Side-chain changes in a minibinder against 7,8-dihydroneopterin aldolase

The binder covers a surface of 7,8-dihydroneopterin aldolase made of a short helix with both charged and hydrophobic side chains, a neighbouring pair of tyrosines, and a long loop with backbone groups open to hydrogen bonding. None of these 93-residue minibinders has been made or assayed, so structures and outcomes alike are computed.

Target sequence: MFTIQLNKMFFYAYHGVHKEETIVGTNFEVSVSISFDANKRVEKLSDTINYVSVYEIVKLKFATPEKLLETLAQNIAAAIYLIDNRINNIKISIAKLNAPIVNFVGEIGVTFEENY

Starting binder: NHMTQAEKNRLLGLKIARIILLQAAQFLGRHPGASEAEKVKIATDLVLNALEELGPGAKTKNDRKAVAVAADKINRLIADPKALIDEVERRGQ

Modelled complex:
């Protein structure tokens, strides 16, 4: 079993519950881990998961504002799963780097994991 | 719920400016060693970039009026670097 990782992807995006958040936007950090059963020795691109396709899915989903990071993570996982039926686990971490919380210095984020 | 549309636009504009200034305050909080000159430059760059990146949530004419209120407030603060830093540091507390 292999795990493919796309770590520390940065997107400027407009996710949030409050209207002003969806107008201003902020930086998000995203990491994705995908586990799959190759069923054979991996020797060519078709024997593994296309991580370029995974990146493009993440990029596309981040371009569509969502109210909740949990919803965004679930939508990303669902879209990734559709690219290859050998996938058996997806883990997604999303952090909002500048959450609008008074006196808060840090990150707020979600981690979503699903088995298939 | 009893607000006029103009009052709603102004309120949203002030909320937009508040979040931009809060984001600058949070960034400066992560960099406590910055000199006064560095703080001015960082805060100015952050708020200008935020104004340039205002996004798809501003779909209606009323949203754009709110953005204009926010831009006016931010531009006035940029013109007075001491006022900008005082406002940013006040919001970070």
């Amino acid at each position: 079993m292999f795990t493919i990782q796309l770590n520390k992807m940065f997107f400027y995006a407009y996710h949030g519950v409050h209207k002003e958040e969806t107008i201003v936007g902020t930086n998000f950090e995203v990491s994705v881990s995908i586990s799959f059963d190759a069923n054979k020795r991996v020797e060519k691109l078709s024997d593994t998961i296309n991580y370029v396709s995974v990146y493009e899915i993440v990029k596309l989903k981040f371009a569509t504002p969502e109210k909740l990071l949990e919803t965004l993570a679930q939508n990303i996982a669902a879209a990734i799963y559709l690219i290859d039926n050998r996938i058996n686990n997806i883990k997604i971490s999303i952090a909002k780097l500048n959450a609008p919380i008074v006196n808060f210095v840090g990150e707020i984020g979600v981690t979503f994991e699903e088995n298939y | 719920n009893h607000m006029t549309q103009a009052e709603k636009n102004r309120l949203l504009g002030l909320k937009i400016a508040r979040i931009i200034l809060l984001q600058a305050a949070q960034f400066l909080g992560r960099h406590p060693g910055a000199s006064e000159a560095e703080k001015v430059k960082i805060a100015t760059d952050l708020v200008l970039n935020a104004l340039e990146e205002l996004g798809p949530g501003a779909k209606t004419k009323n949203d754009r009026k709110a953005v204009a209120v926010a831009a006016d407030k931010i531009n006035r603060l940029i013109a007075d670097p001491k006022a900008l830093i005082d406002e940013v540091e006040r919001r970070g507390q």

The binder's first helix lies across the target's helix and loop, with further contacts from its second and third helices and its tail. Each mutant is made from the incumbent, the best design so far, and compared with it. Residues belong to the binder unless marked as the target's.

I20, in the first helix, rests against target V24. How does the I20L mutant compare with the starting design in predicted affinity?

Result: It is predicted to fall far short, and the start remains the incumbent. No reliable bound arrangement emerges. Leucine is the same size as isoleucine but branches farther from the backbone, which suggests that shape matters here.

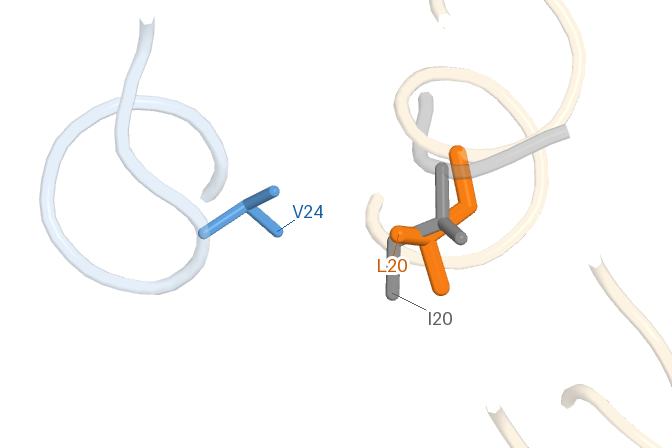
I20L beside target V24, with the old side chain in gray, the new one in orange and the target in blue. In every panel, a dashed line is a polar contact in that particular model; the description keeps to bonds found in a majority of the models.

E53, in the second helix, lies against target Y12, and its backbone hydrogen-bonds to target Y14. Will the target be bound less tightly after E53H?

Result: No, more tightly, by prediction, and E53H is carried forward. H53 keeps both contacts, so they alone do not explain the gain. A largely neutral ring may suit the tyrosine better than a carboxylate does.

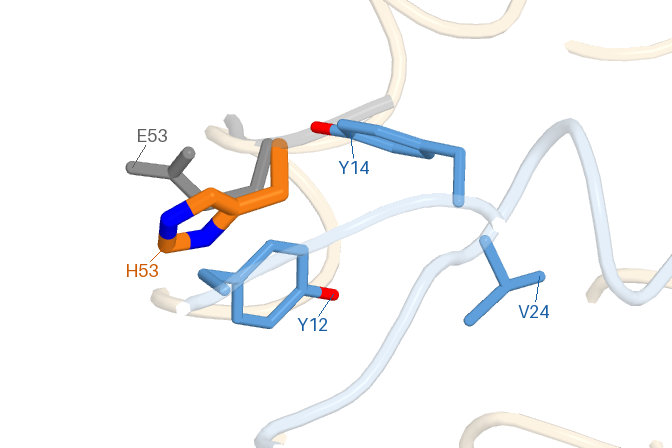
E53H with target Y12, Y14 and V24.

D63, in the third helix, forms a salt bridge with target K19 and touches target I23. After D63L, does the binder hold the target more or less avidly?

Result: Less avidly, the prediction suggests, so D63 stays. L63 finds no lasting partner, and the second helix resettles: N49 takes over target Y12, H53 moves against target Y14 and bonds to the backbone of target T22, and L54 leaves target V24. The charge pair probably helps set the binder's position.

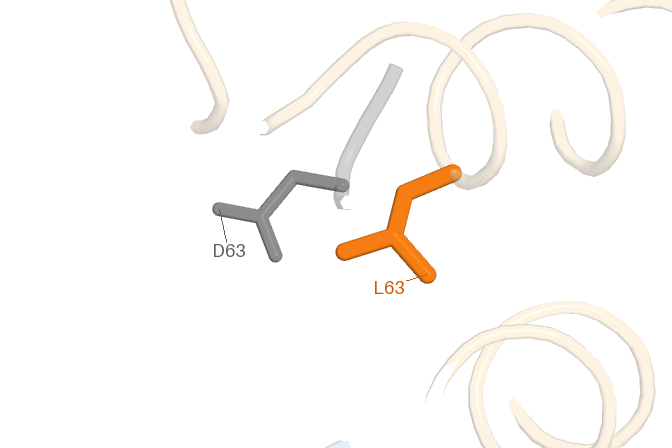
D63L, with the earlier binder laid onto the new pose.

In the first helix, L12 touches target K19, E20 and I23, while Q26 hydrogen-bonds to the target backbone at A99, I101 and F104. Assume L12V and Q26D are introduced together. Is binding predicted to drop?

Result: Yes, it is predicted to drop sharply, and neither change is kept. The mutant cannot be placed on the target with confidence. Valine may reach too little of the target helix, and aspartate cannot donate hydrogen bonds as an amide does, but the effects cannot be separated.

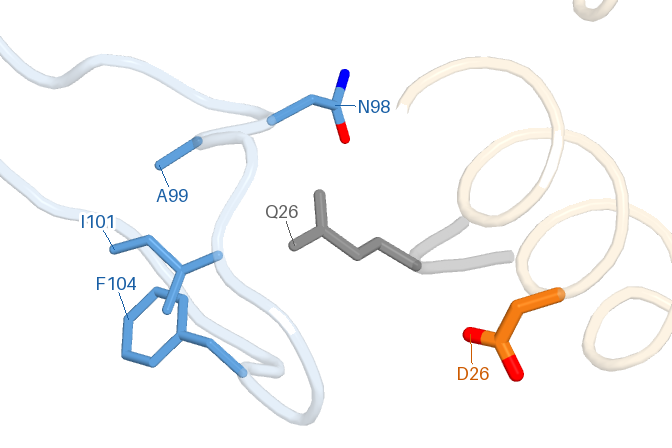
Q26D, overlaid on the earlier pose, with target N98, A99, I101 and F104.

D63 pairs with target K19, and the backbone of the terminal Q93 hydrogen-bonds to target N103. Would D63W with Q93N hurt the binder's grip?

Result: Yes, it would greatly weaken predicted binding, and the incumbent stands. The bound position becomes uncertain. Losing the salt bridge is a plausible cause, as with leucine, though tryptophan's bulk or the tail change may contribute.

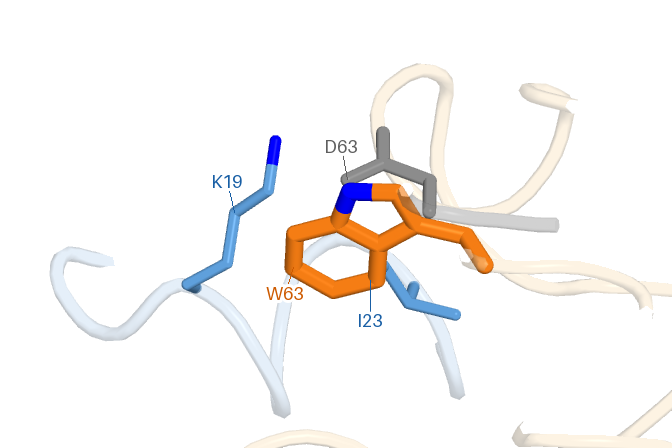
D63W, overlaid on the earlier pose, with target K19 and I23.

I20M puts a flexible, unbranched side chain where isoleucine meets target V24. Is this mutant expected to keep, gain or lose binding?

Result: It is expected to lose a great deal, so I20 stays. There is no trustworthy complex to inspect, but together with leucine, this suggests that hydrophobic character alone is not enough here.

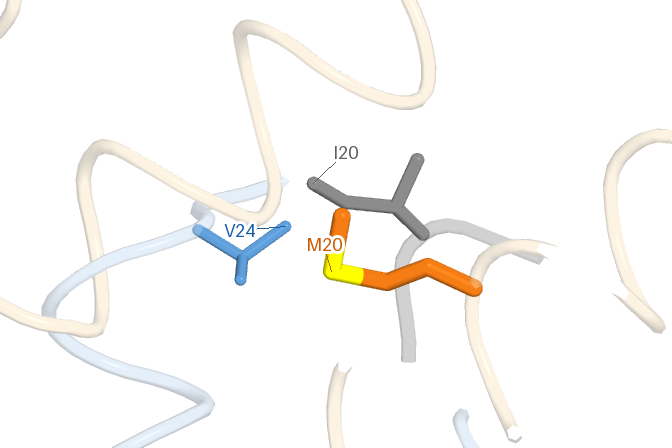
I20M, overlaid on the earlier pose, with target V24.

Q26N shortens by one carbon the side chain that bonds to the target backbone at A99, I101 and F104. How does this mutant compare with the incumbent in predicted affinity?

Result: It outperforms the incumbent by a wide predicted margin and replaces it. N26 bonds to the target backbone at A99 and G106 and nestles against target N98 and V105. Nearby, Q23 meets target P100, F27 meets target N98, and R30 bonds to the backbone of target L97. The shorter amide seems to let the loop settle more snugly along the helix.

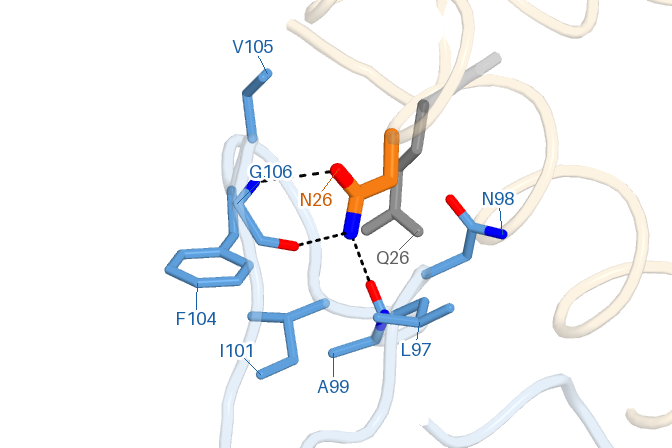
Q26N with target L97, N98, A99, I101, F104, V105 and G106.

R30 hydrogen-bonds to target N98 and the backbone of target L97 and G106, and touches target V105. L54, in the second helix, covers target I23 and V24. Will the target be bound less tightly after R30K and L54A?

Result: No, more tightly, as modelled, and both changes join the incumbent. K30 keeps the hydrogen bonds and leans on target G106, while A54 retains only target I23. I19 picks up target E21 and R91 gains a backbone bond to target N103, although Q23 leaves target N98 and P56 leaves target Y14. Smaller side chains may ease the fit, but neither change can be credited alone.

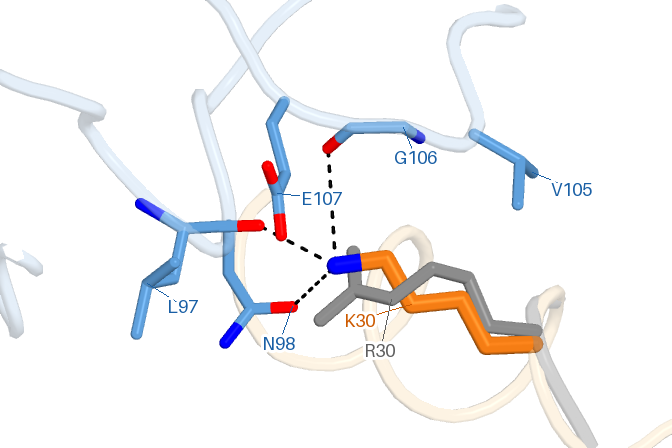
R30K with target L97, N98, V105, G106 and E107.

L22, in the first helix, sits against target P100 and V102, and K30 bonds to target L97, N98 and G106. After L22F and K30R, does the binder hold the target more or less avidly?

Result: Less avidly, by prediction, and both are set aside. F22 has the same partners as leucine, and R30 adds a salt bridge to target E107 but lacks the hydrogen bond to target G106. Q23 also loses target P100, and R91 its bond to target N103. Either larger residue could disturb the fit against the loop.

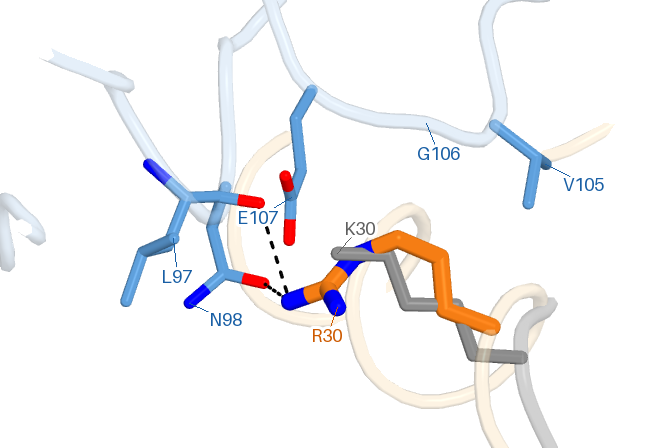
K30R with target L97, N98, V105, G106 and E107.

G29, late in the first helix, only grazes target V105. Assume G29L is introduced. Is binding predicted to drop?

Result: Yes, it is predicted to drop, so glycine stays. L29 reaches target N103 and V105, but N26 comes away from target N98 and V105 while gaining a bond to the backbone of target I101. Q23 shifts from target P100 to target N98. The added bulk appears to displace a better arrangement.

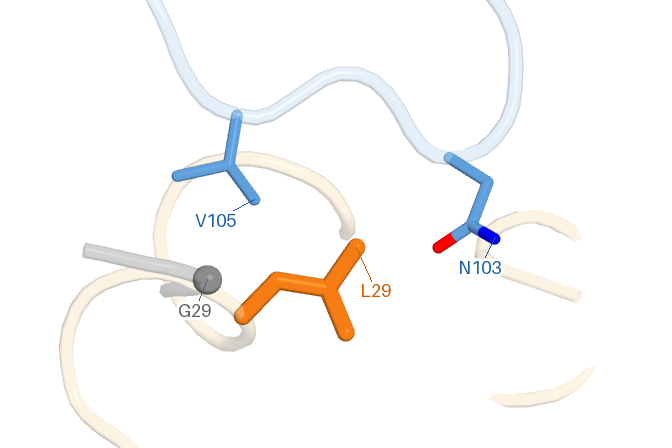
G29L with target N103 and V105.

I19 spans the target's helix and loop, touching target E20, E21, V24 and P100. Would I19V hurt the binder's grip?

Result: No, predicted binding holds about steady, and the incumbent is unchanged. V19 loses target E21 but keeps the rest, so that contact probably adds little.

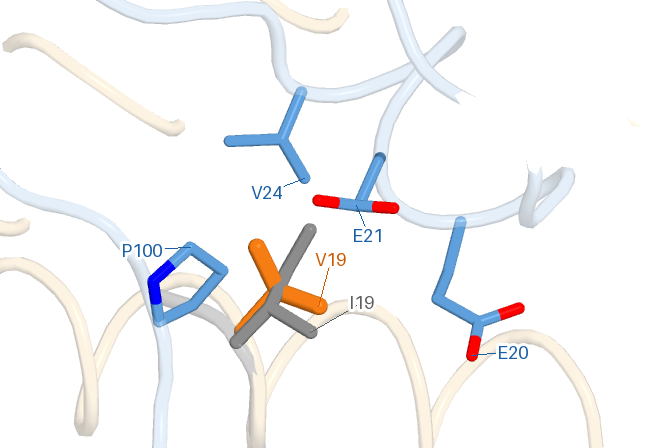
I19V with target E20, E21, V24 and P100.

I19L alters that same spanning residue, while L22R puts a charged side chain where leucine meets target P100 and V102. Is this double mutant expected to keep, gain or lose binding?

Result: It is expected to keep it, and neither change is adopted. Both residues retain their partners, and the backbone bond to target N103 passes from R91 to G92. Arginine's hydrocarbon stem may stand in for leucine.

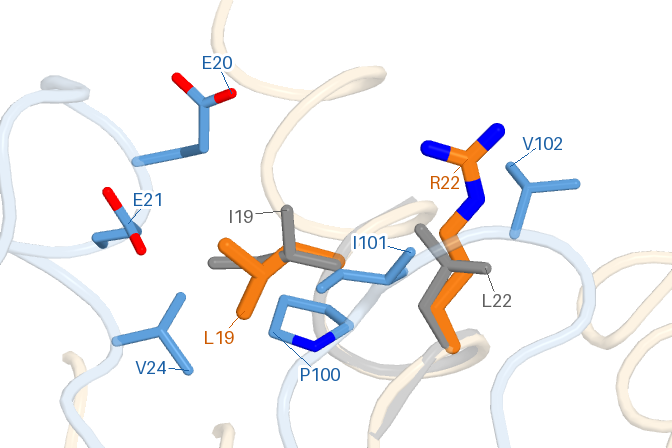
I19L and L22R with target E20, E21, V24, P100, I101 and V102.

I20Y places an aromatic ring where isoleucine touches target V24. How does this mutant compare with the incumbent in predicted affinity?

Result: It falls far short in the prediction and is dropped. Y20 still reaches target V24, but L12 loses target E20, I19 loses target E21, and H53 loses target Y12. The ring may push the binder off its seat, consistent with a site that prefers isoleucine's compact shape.

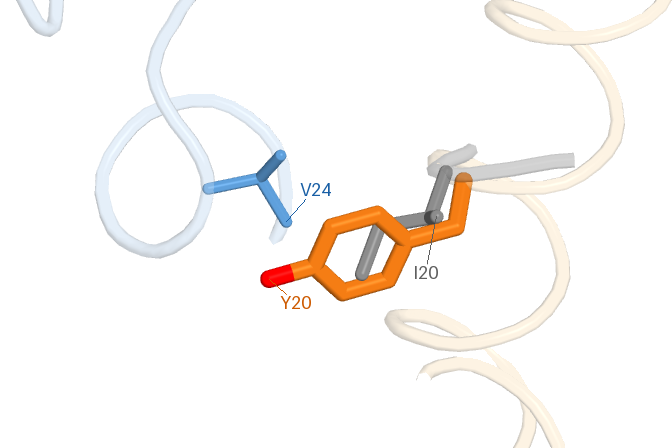
I20Y with target V24.

R91, in the fourth helix, shares a backbone-to-backbone hydrogen bond with target N103. Will the target be bound less tightly after R91V?

Result: No, about equally tightly, as computed, and R91 stays. V91 just brushes target V102, and G92 bonds to target N103 in place of R91 and Q93. Because this contact uses the backbone, a neighbour can apparently supply it.

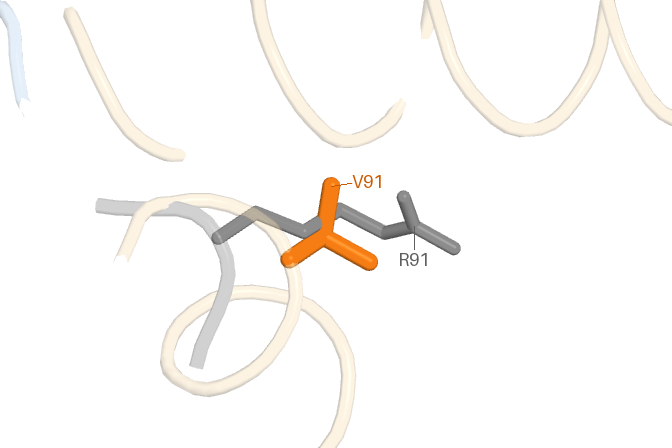
R91V in close-up.

N26 bonds to the target backbone at A99 and G106 and lies against target N98 and V105. After N26S, does the binder hold the target more or less avidly?

Result: Less avidly, the prediction indicates, so N26 is retained. S26 keeps only the contact with target N98, and Q23 loses target P100. Serine is probably too short to bridge the loop as the amide does.

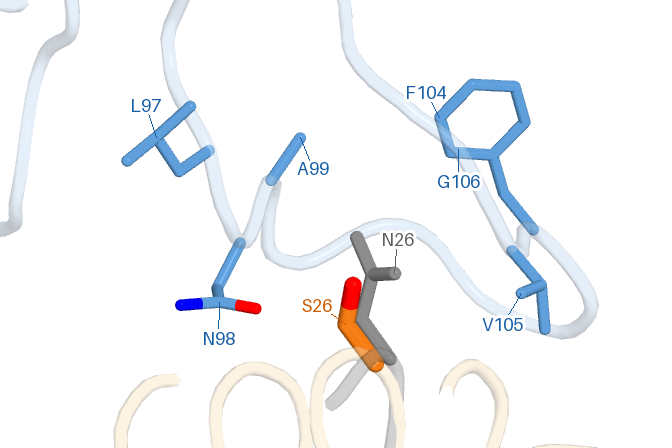
N26S with target L97, N98, A99, F104, V105 and G106.

V40, in the second helix, makes no consistent contact with the target. Assume V40A is introduced. Is binding predicted to drop?

Result: No, it is predicted to stay about level, and the incumbent remains. A40 is likewise out of contact. The bond between R91 and target N103 disappears, which suggests it contributes little.

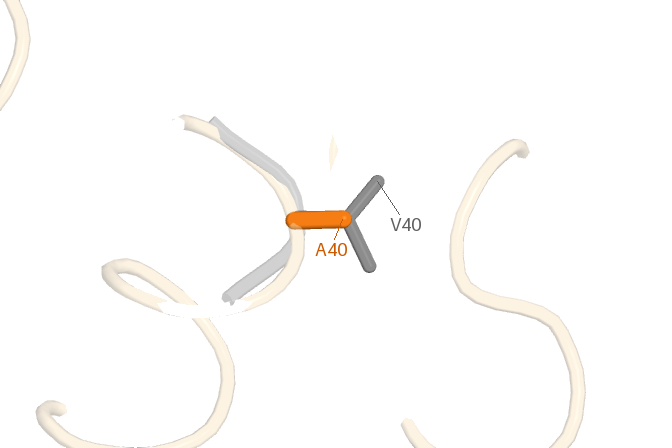
V40A in close-up.

The best design overall carries E53H, Q26N, R30K and L54A. It is predicted to bind far better than the start, and its interface is modelled with confidence.

Final binder: NHMTQAEKNRLLGLKIARIILLQAANFLGKHPGASEAEKVKIATDLVLNALEHAGPGAKTKNDRKAVAVAADKINRLIADPKALIDEVERRGQ

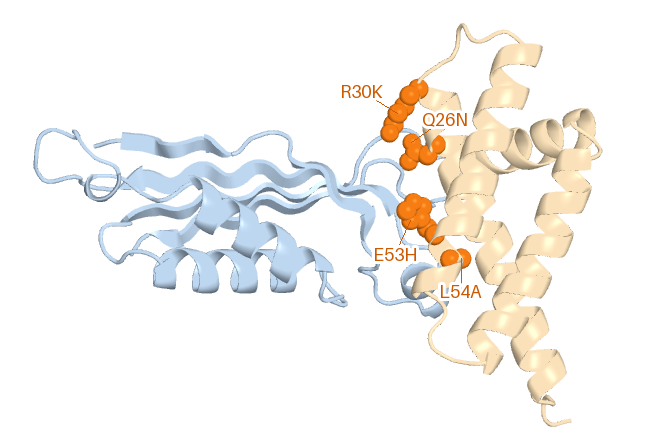
The final complex, with the target in pale blue, the binder in pale orange and the side chains that differ from the start as orange spheres.

What does this target want from a binder? Against its helix, the predictions favor a hydrophobic face built from L12, I16, I19 and I20. Position 20 is strict, with isoleucine far ahead of leucine, methionine and tyrosine. Position 19 accepts valine, or leucine when paired with L22R.

Against the target's loop, they favor polar side chains that reach its backbone, above all asparagine at 26, ahead of both glutamine and serine. Lysine at 30 is favored together with alanine at 54, and glycine over leucine at 29. At the edges, they favor histidine at 53 beside the target's tyrosines and aspartate at 63 opposite target K19, while positions 40 and 91 tolerate the changes tried. They argue against reshaping position 20, removing the amide at 26, crowding the loop with bulk, or trading the charge at 63 for a hydrophobic group.